# Reading the interface between a minibinder and a YxiF family protein

The surface covered by the binder on its target, a YxiF family protein from Paenibacillus, spanned helices, strands and loops. It mixed aromatic and aliphatic side chains with many acidic ones and several basic ones.

Target sequence: MKDRKGKLQELLLQREIRAERSKLKELYLNYYHLNICDEQFMDFNESNELKRKGYEQVFKKDSIVCTEYREVLNWVGVNYSQLKLLVDEQVVLFHMDNISGGILLSLELIFHNILGIDTVLPADLLVIDKDLEYGFCIEVEEHNYLITSWGLPCPE

Starting binder, 66 residues: KKKLSREELKEKAKELLEIYLKLKDEMSPEEIVKKFAEAIDDRPDKSSVRKLLYLLEYYIEKAKKQ

Structure prediction before any mutation:
Amino acid sequence: MKDRKGKLQELLLQREIRAERSKLKELYLNYYHLNICDEQFMDFNESNELKRKGYEQVFKKDSIVCTEYREVLNWVGVNYSQLKLLVDEQVVLFHMDNISGGILLSLELIFHNILGIDTVLPADLLVIDKDLEYGFCIEVEEHNYLITSWGLPCPE
Amino acid sequence: KKKLSREELKEKAKELLEIYLKLKDEMSPEEIVKKFAEAIDDRPDKSSVRKLLYLLEYYIEKAKKQ
């Protein structure tokens, strides 16, 4: 056993994770019209490792710069039509302003319910296949959005 | 709190890499990023701090391959 301070910090972390998951469940129900179960949340430590690997892909690649969310919607529409064979696949979605862990969802739900609405994203969304074969990230900057993807079929 | 752009994150991560390489036995990458985030008036938001840490760790890994 390390020490009492380390145990207290772990208990406080788990409490925060539970609170953040509750916030996401409420967000999903109210804004995305999706019921998210506890079983859809990836473990916190696995999530951190997958996020790290995902951002390694993001940092290596050029991005599409979008000055308005409508340009993100255009990207979503093109990719939704091209990815018909993948849309039922389960992938992991991360909200980078939340520590709840990744959410296991289909690409269809992500494109349709989450990204396919006209909205303002508060923080990055990172979507990764569990085997790290493909993914994308919508990075939120002060005045624009950046879209980075890898392993996806080329649109059109 | 402020969102850092990808270019701002890259610039800062390169600066923090130099600090890390000089002090690695004394400070972890996480500690270095935390001190940076605490030290500036216009503090970066939590997602920017997390991205900065991931980028710093990536640069550290690249530096070890050299």

Every structure and binding outcome described here was computed, and none was measured. Each variant was built on and compared with the template, the best design up to that point. Target residues are always labelled as such; all others belong to the binder.

## 1. K2G+R6A

K2G+R6A produced a large predicted loss. Loop residue K2 had no lasting contact, but R6, in helix 1, had paired with target E139 and hydrogen-bonded to target T148 and the backbone of target V58 and K61. Alanine cannot make these bonds, which probably explains why the variant could not be placed reliably.

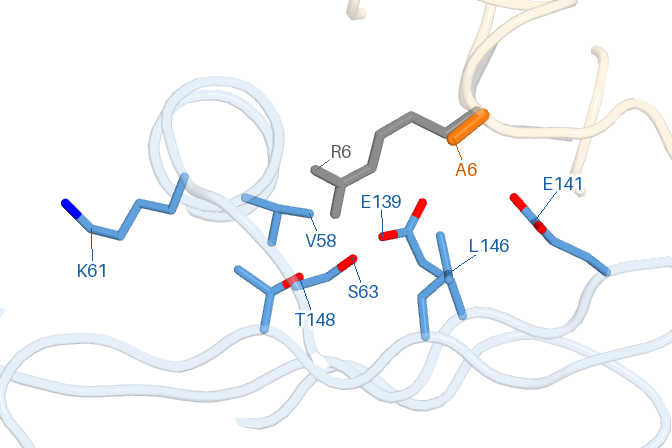
R6A, overlaid on the template's pose near target V58, K61, E139 and T148, with the old side chain gray, the new one orange and target residues blue. Only one of the repeated predictions is pictured each time, with dashes for its possible hydrogen bonds; the text goes by what most predictions agree on, which may be fewer bonds.

## 2. K10R+L55F

K10R+L55F came out behind in the prediction. Position 10, in helix 1, only grazed target F59 with either side chain, while position 55, in helix 3, still rested against that ring. Phenylalanine may have been too bulky there, although the edits were not separated.

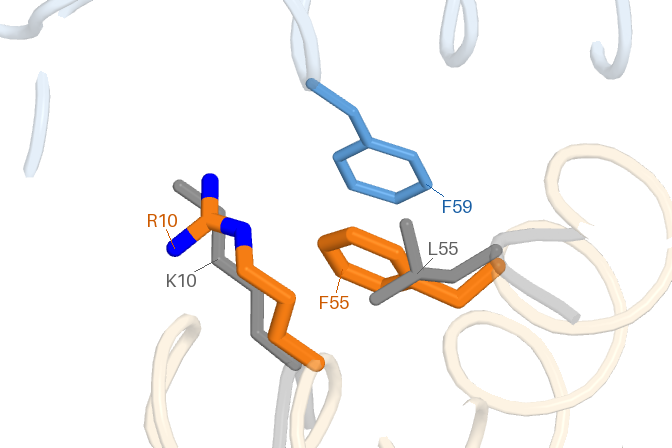
L55F and K10R beside target F59.

## 3. R50H+E61I

With R50H+E61I, both in helix 3, predicted binding was reduced. H50 kept the packing against target M96 and added a hydrogen bond to its backbone, while I61 removed a negative charge near target E56. These apparent benefits were perhaps outweighed elsewhere, as K3 and R6 lost hydrogen bonds to target P122 and E141, respectively.

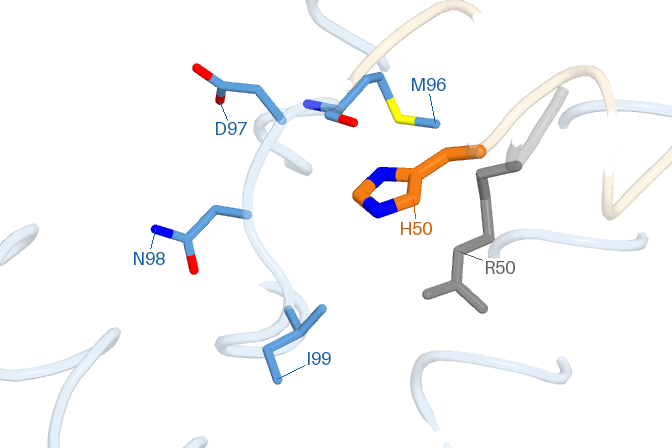
R50H beside target M96, D97, N98 and I99.

## 4. L55G

L55G gave a predicted gain and became the template. Leucine had packed against target F59; glycine hardly reached it, and K10 settled against the ring instead. K3 gained a salt bridge to target D124 and R6 a hydrogen bond to target S63, though a few other contacts disappeared. Removing the side chain plausibly let the binder sit better around target F59.

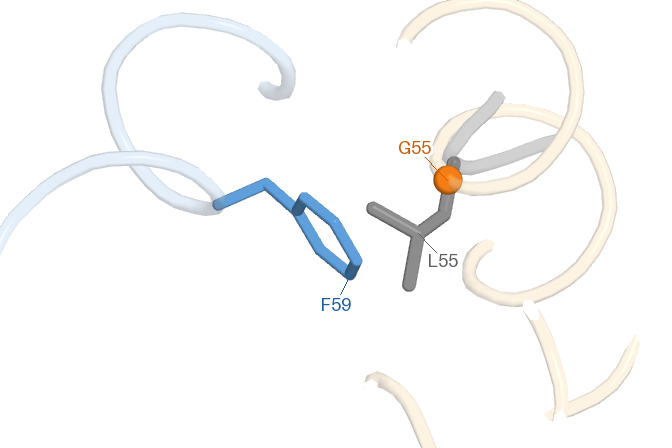
L55G beside target F59.

## 5. R6F+Y54D

R6F+Y54D was predicted to be strongly deleterious, and no dependable binding arrangement emerged. Phenylalanine could not reproduce the salt bridge and side-chain hydrogen bonds of R6. In helix 3, aspartate removed a ring that had lain against target K51, R52, Y55 and M96. Either change might have been enough.

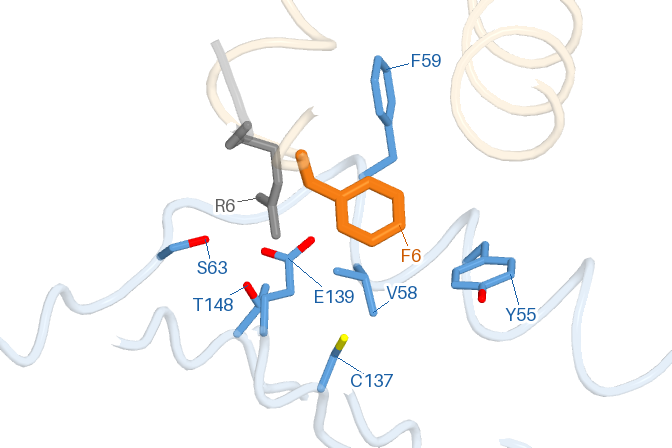
R6F among target V58, F59, S63, E139 and T148.

## 6. A37L+K46R

A37L+K46R improved predicted binding, and both edits were carried forward. Position 37, in helix 2, had no persistent target contact before or after. In helix 3, K46 had only brushed target D97, whereas R46 packed against it, bonded to its backbone and paired with target E20, despite the nearby positive charge of target K23. Arginine's reach and multiple hydrogen-bond donors make it the likelier contributor.

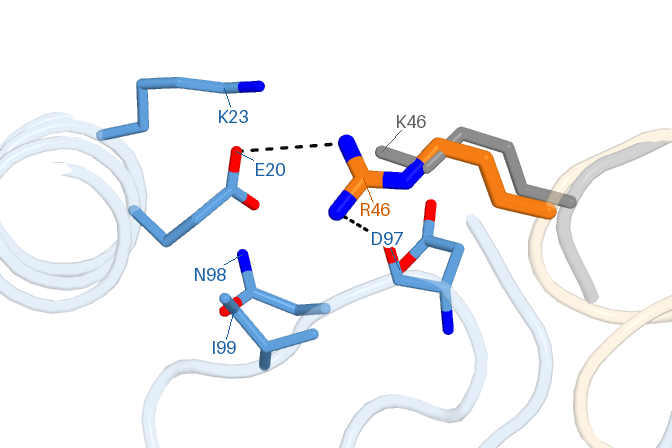
K46R near target E20, K23 and D97.

## 7. R46Q+E61F

Predicted binding was weaker with R46Q+E61F. The shorter, neutral Q46 lost the links to target E20 and D97. F61 made no regular contact, whereas E61 had by now paired with target R52, albeit close to the acidic target E56. Giving up both salt bridges was a plausible cause.

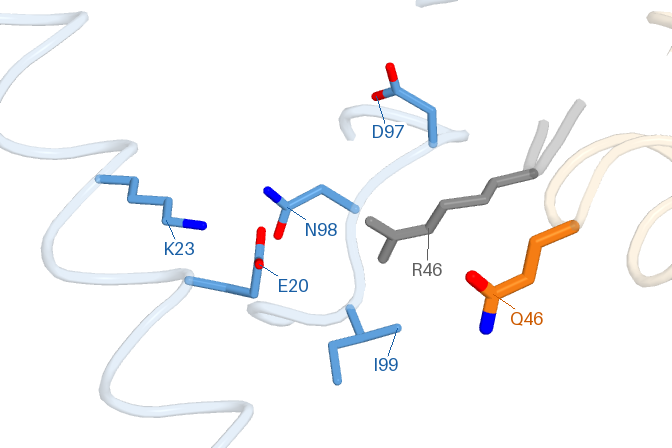
R46Q near target E20, K23 and D97.

## 8. K10R+S47A

K10R+S47A came out ahead in the prediction and became the template. R10 retained the packing against target F59 and added hydrogen bonds to the backbone of target F59 and K61. In helix 3, A47 gave up serine's bond to target D124 but stayed against target M96 and D97. K10R had made no such bonds alongside F55, suggesting that it needed the room left by G55, though S47A may also have helped.

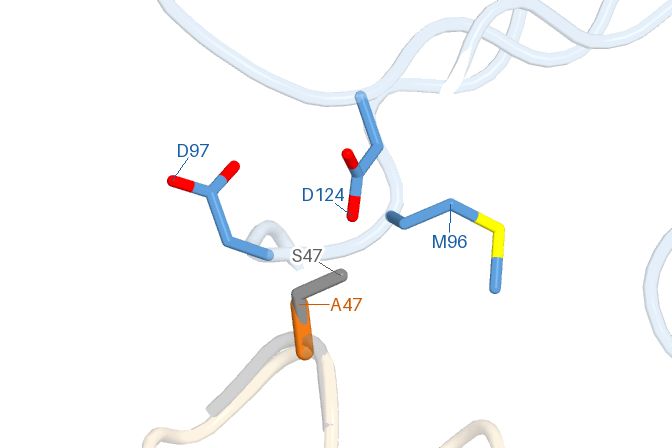
S47A beside target M96, D97 and D124.

## 9. Y54F+E57H

Y54F+E57H led to a predicted loss. F54 kept tyrosine's packing partners, and H57, in helix 3, leaned on target R52, which glutamate had scarcely reached. However, E61 lost its salt bridge to that arginine, and R6 its bond to the backbone of target K61. Histidine may have disturbed the charge pairing, or the tyrosine hydroxyl may have mattered.

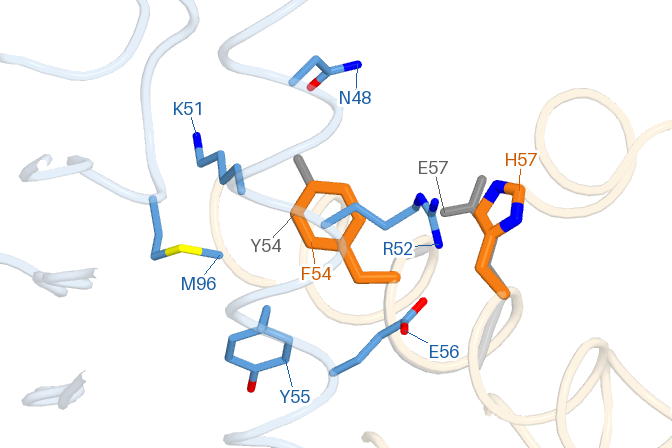
Y54F and E57H near target K51, R52, Y55 and M96.

## 10. G55A+E57D

G55A+E57D was predicted to be deleterious. Position 57 stayed in marginal contact with target R52. The new methyl group at 55 packed against target F59, while R10 lost its bond to the backbone of target K61. This fitted the idea that even a small side chain at 55 gets in the way, without excluding a cost from E57D.

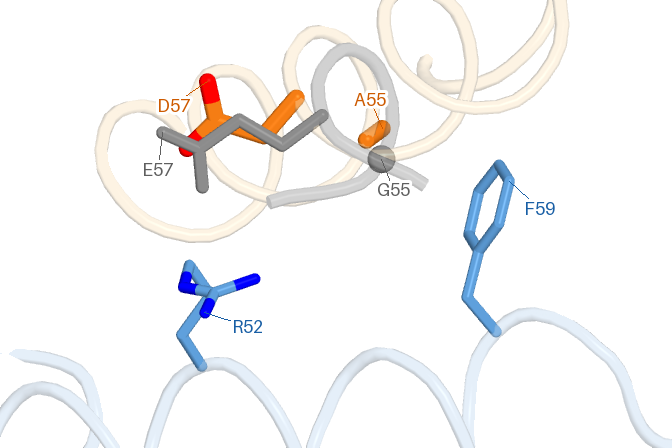
G55A and E57D with target R52 and F59.

## 11. R43V

R43V made predicted binding much weaker. This loop position had no sustained target contact as either residue, and the only interface change was a new salt bridge between E57 and target R52. The contacts did not explain the result; an effect on the binder's own fold is one possibility.

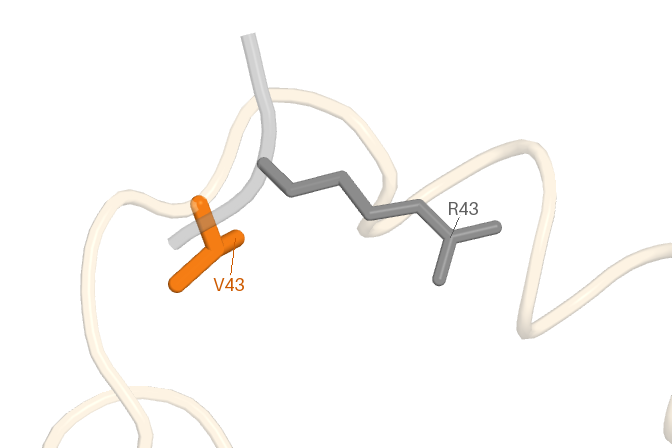
R43V, with no target residue close enough to be drawn.

## 12. R10K+Y54F

R10K+Y54F fell behind the template in the prediction. K10 kept the packing and backbone bond to target F59 but not the bond to target K61, consistent with arginine's broader head spanning two sites. F54 packed as tyrosine had, so the contacts revealed no cost from the missing hydroxyl, although one remained possible.

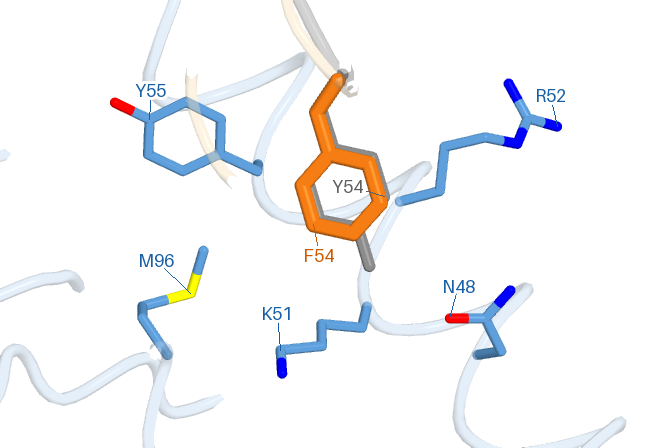
Y54F among target N48, K51, R52, Y55 and M96.

## 13. K51E

K51E caused a large predicted loss, leaving the binder's placement uncertain. The binder's K51, in helix 3, had lain against target Y55 and M96 and formed salt bridges with target D124 and E139. Reversing its charge presumably turned attraction to both carboxylates into repulsion.

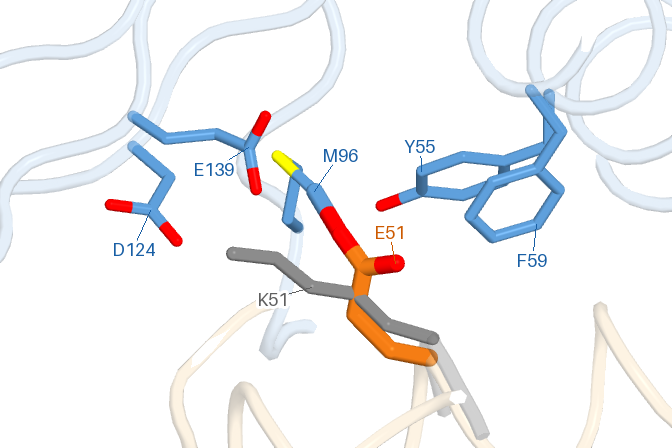
K51E near target Y55, M96, D124 and E139.

## 14. R6Y+G55D

Predicted binding was sharply reduced by R6Y+G55D, and no trustworthy complex was obtained. Tyrosine lacked the charge with which R6 had engaged target E139, and aspartate put a carboxylate where glycine had left room for the nonpolar target F59. Both edits could have contributed.

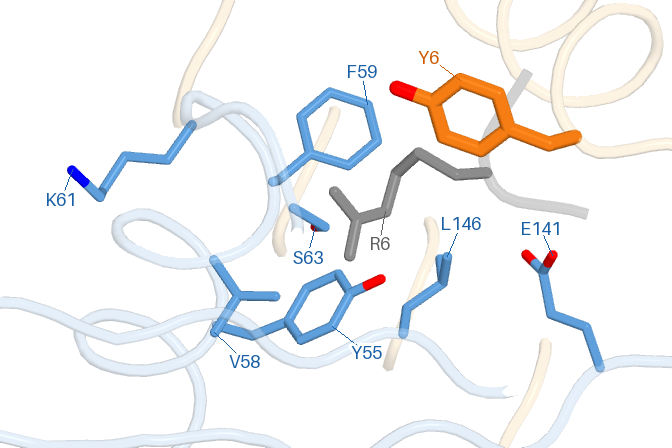
R6Y, overlaid on the template's pose near target V58, K61, S63 and E141.

## 15. R10L+Y59V

R10L+Y59V came out far behind in the prediction. L10 still packed against target F59 but could not hydrogen-bond to the surrounding backbone. Y59, in helix 3, had also touched that ring, and the smaller valine no longer did. L9 gained contact with it, but this apparently could not make up for the two losses.

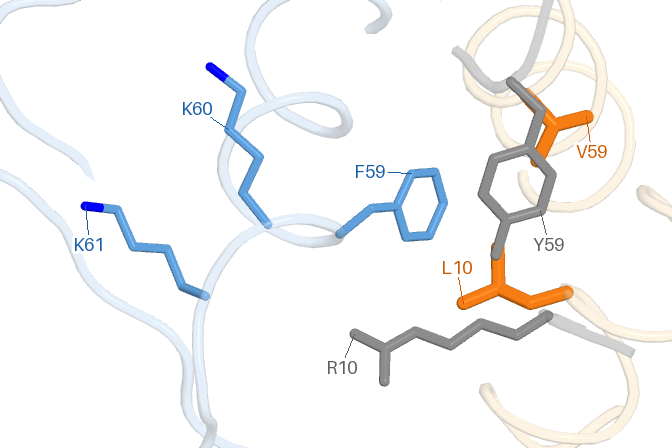
R10L and Y59V beside target F59, K60 and K61.

## 16. R50F+Y58K

R50F+Y58K weakened predicted binding. F50 removed a positive charge near target K51 and packed against target K51, R52, Y55 and M96. Further along helix 3, however, Y58 had covered target E56, F59 and K60, and lysine kept only target F59. R6 also lost its bonds to the backbone of target V58 and K61. These losses seemingly outweighed the new packing.

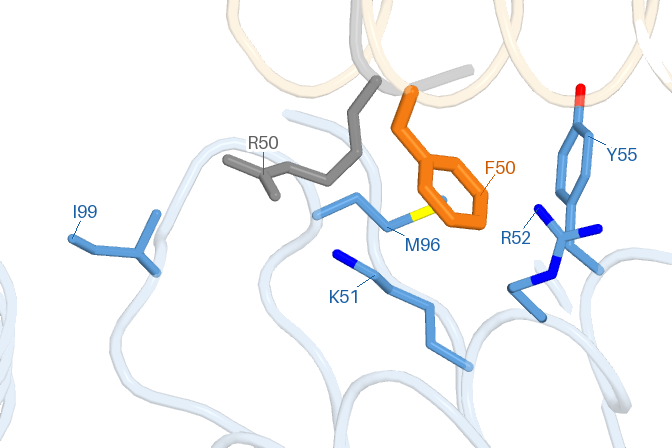
R50F among target K51, R52, Y55 and M96.

## 17. R46Y+Y54L

R46Y+Y54L was predicted to be highly deleterious. Y46 lay against target D97 and N98 but gave up the salt bridge to target E20 and the bond to the backbone of target D97. L54 retained target R52 and Y55 while losing target K51 and M96. Bonds from R6 and E61 also disappeared, so the damage was probably spread across the interface.

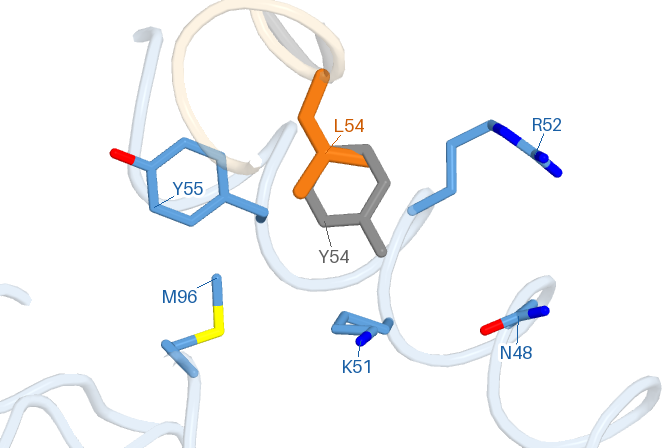
Y54L among target K51, R52, Y55 and M96.

## What the predictions favored

The best design was variant 8, carrying K10R+A37L+K46R+S47A+L55G. Its predicted binding was far stronger than that of the starting binder, and its interface was modelled with confidence.

Final sequence: KKKLSREELREKAKELLEIYLKLKDEMSPEEIVKKFLEAIDDRPDRASVRKLLYGLEYYIEKAKKQ

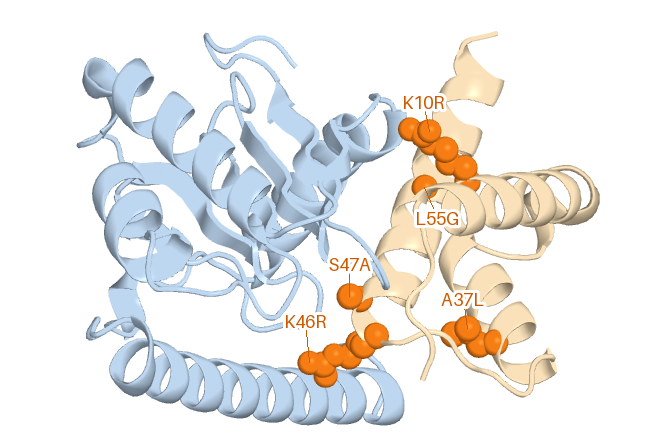
The final complex, with the target pale blue, the binder pale orange and side chains that differ from the start as orange spheres.

The predictions favored positive side chains facing the target's acids: K51 at target D124 and E139, R6 at target E139, and R46 at target E20. Arginine seemed to suit positions 6, 10 and 46, where it also hydrogen-bonded to the target's backbone. Tyrosines at 54, 58 and 59 supplied packing along the target helix bearing Y55 and F59, while glycine at 55 appeared to leave useful room. Alanine sufficed at 47.

The clearest changes to avoid were charge reversal at 51 and valine in place of loop residue R43, each a large predicted loss on its own. Paired edits argued, less directly, against replacing the arginines at 6, 10 and 46, shrinking the tyrosines or removing E61. Extra hydrophobic contact was generally not favored when salt bridges or backbone hydrogen bonds were lost along with it.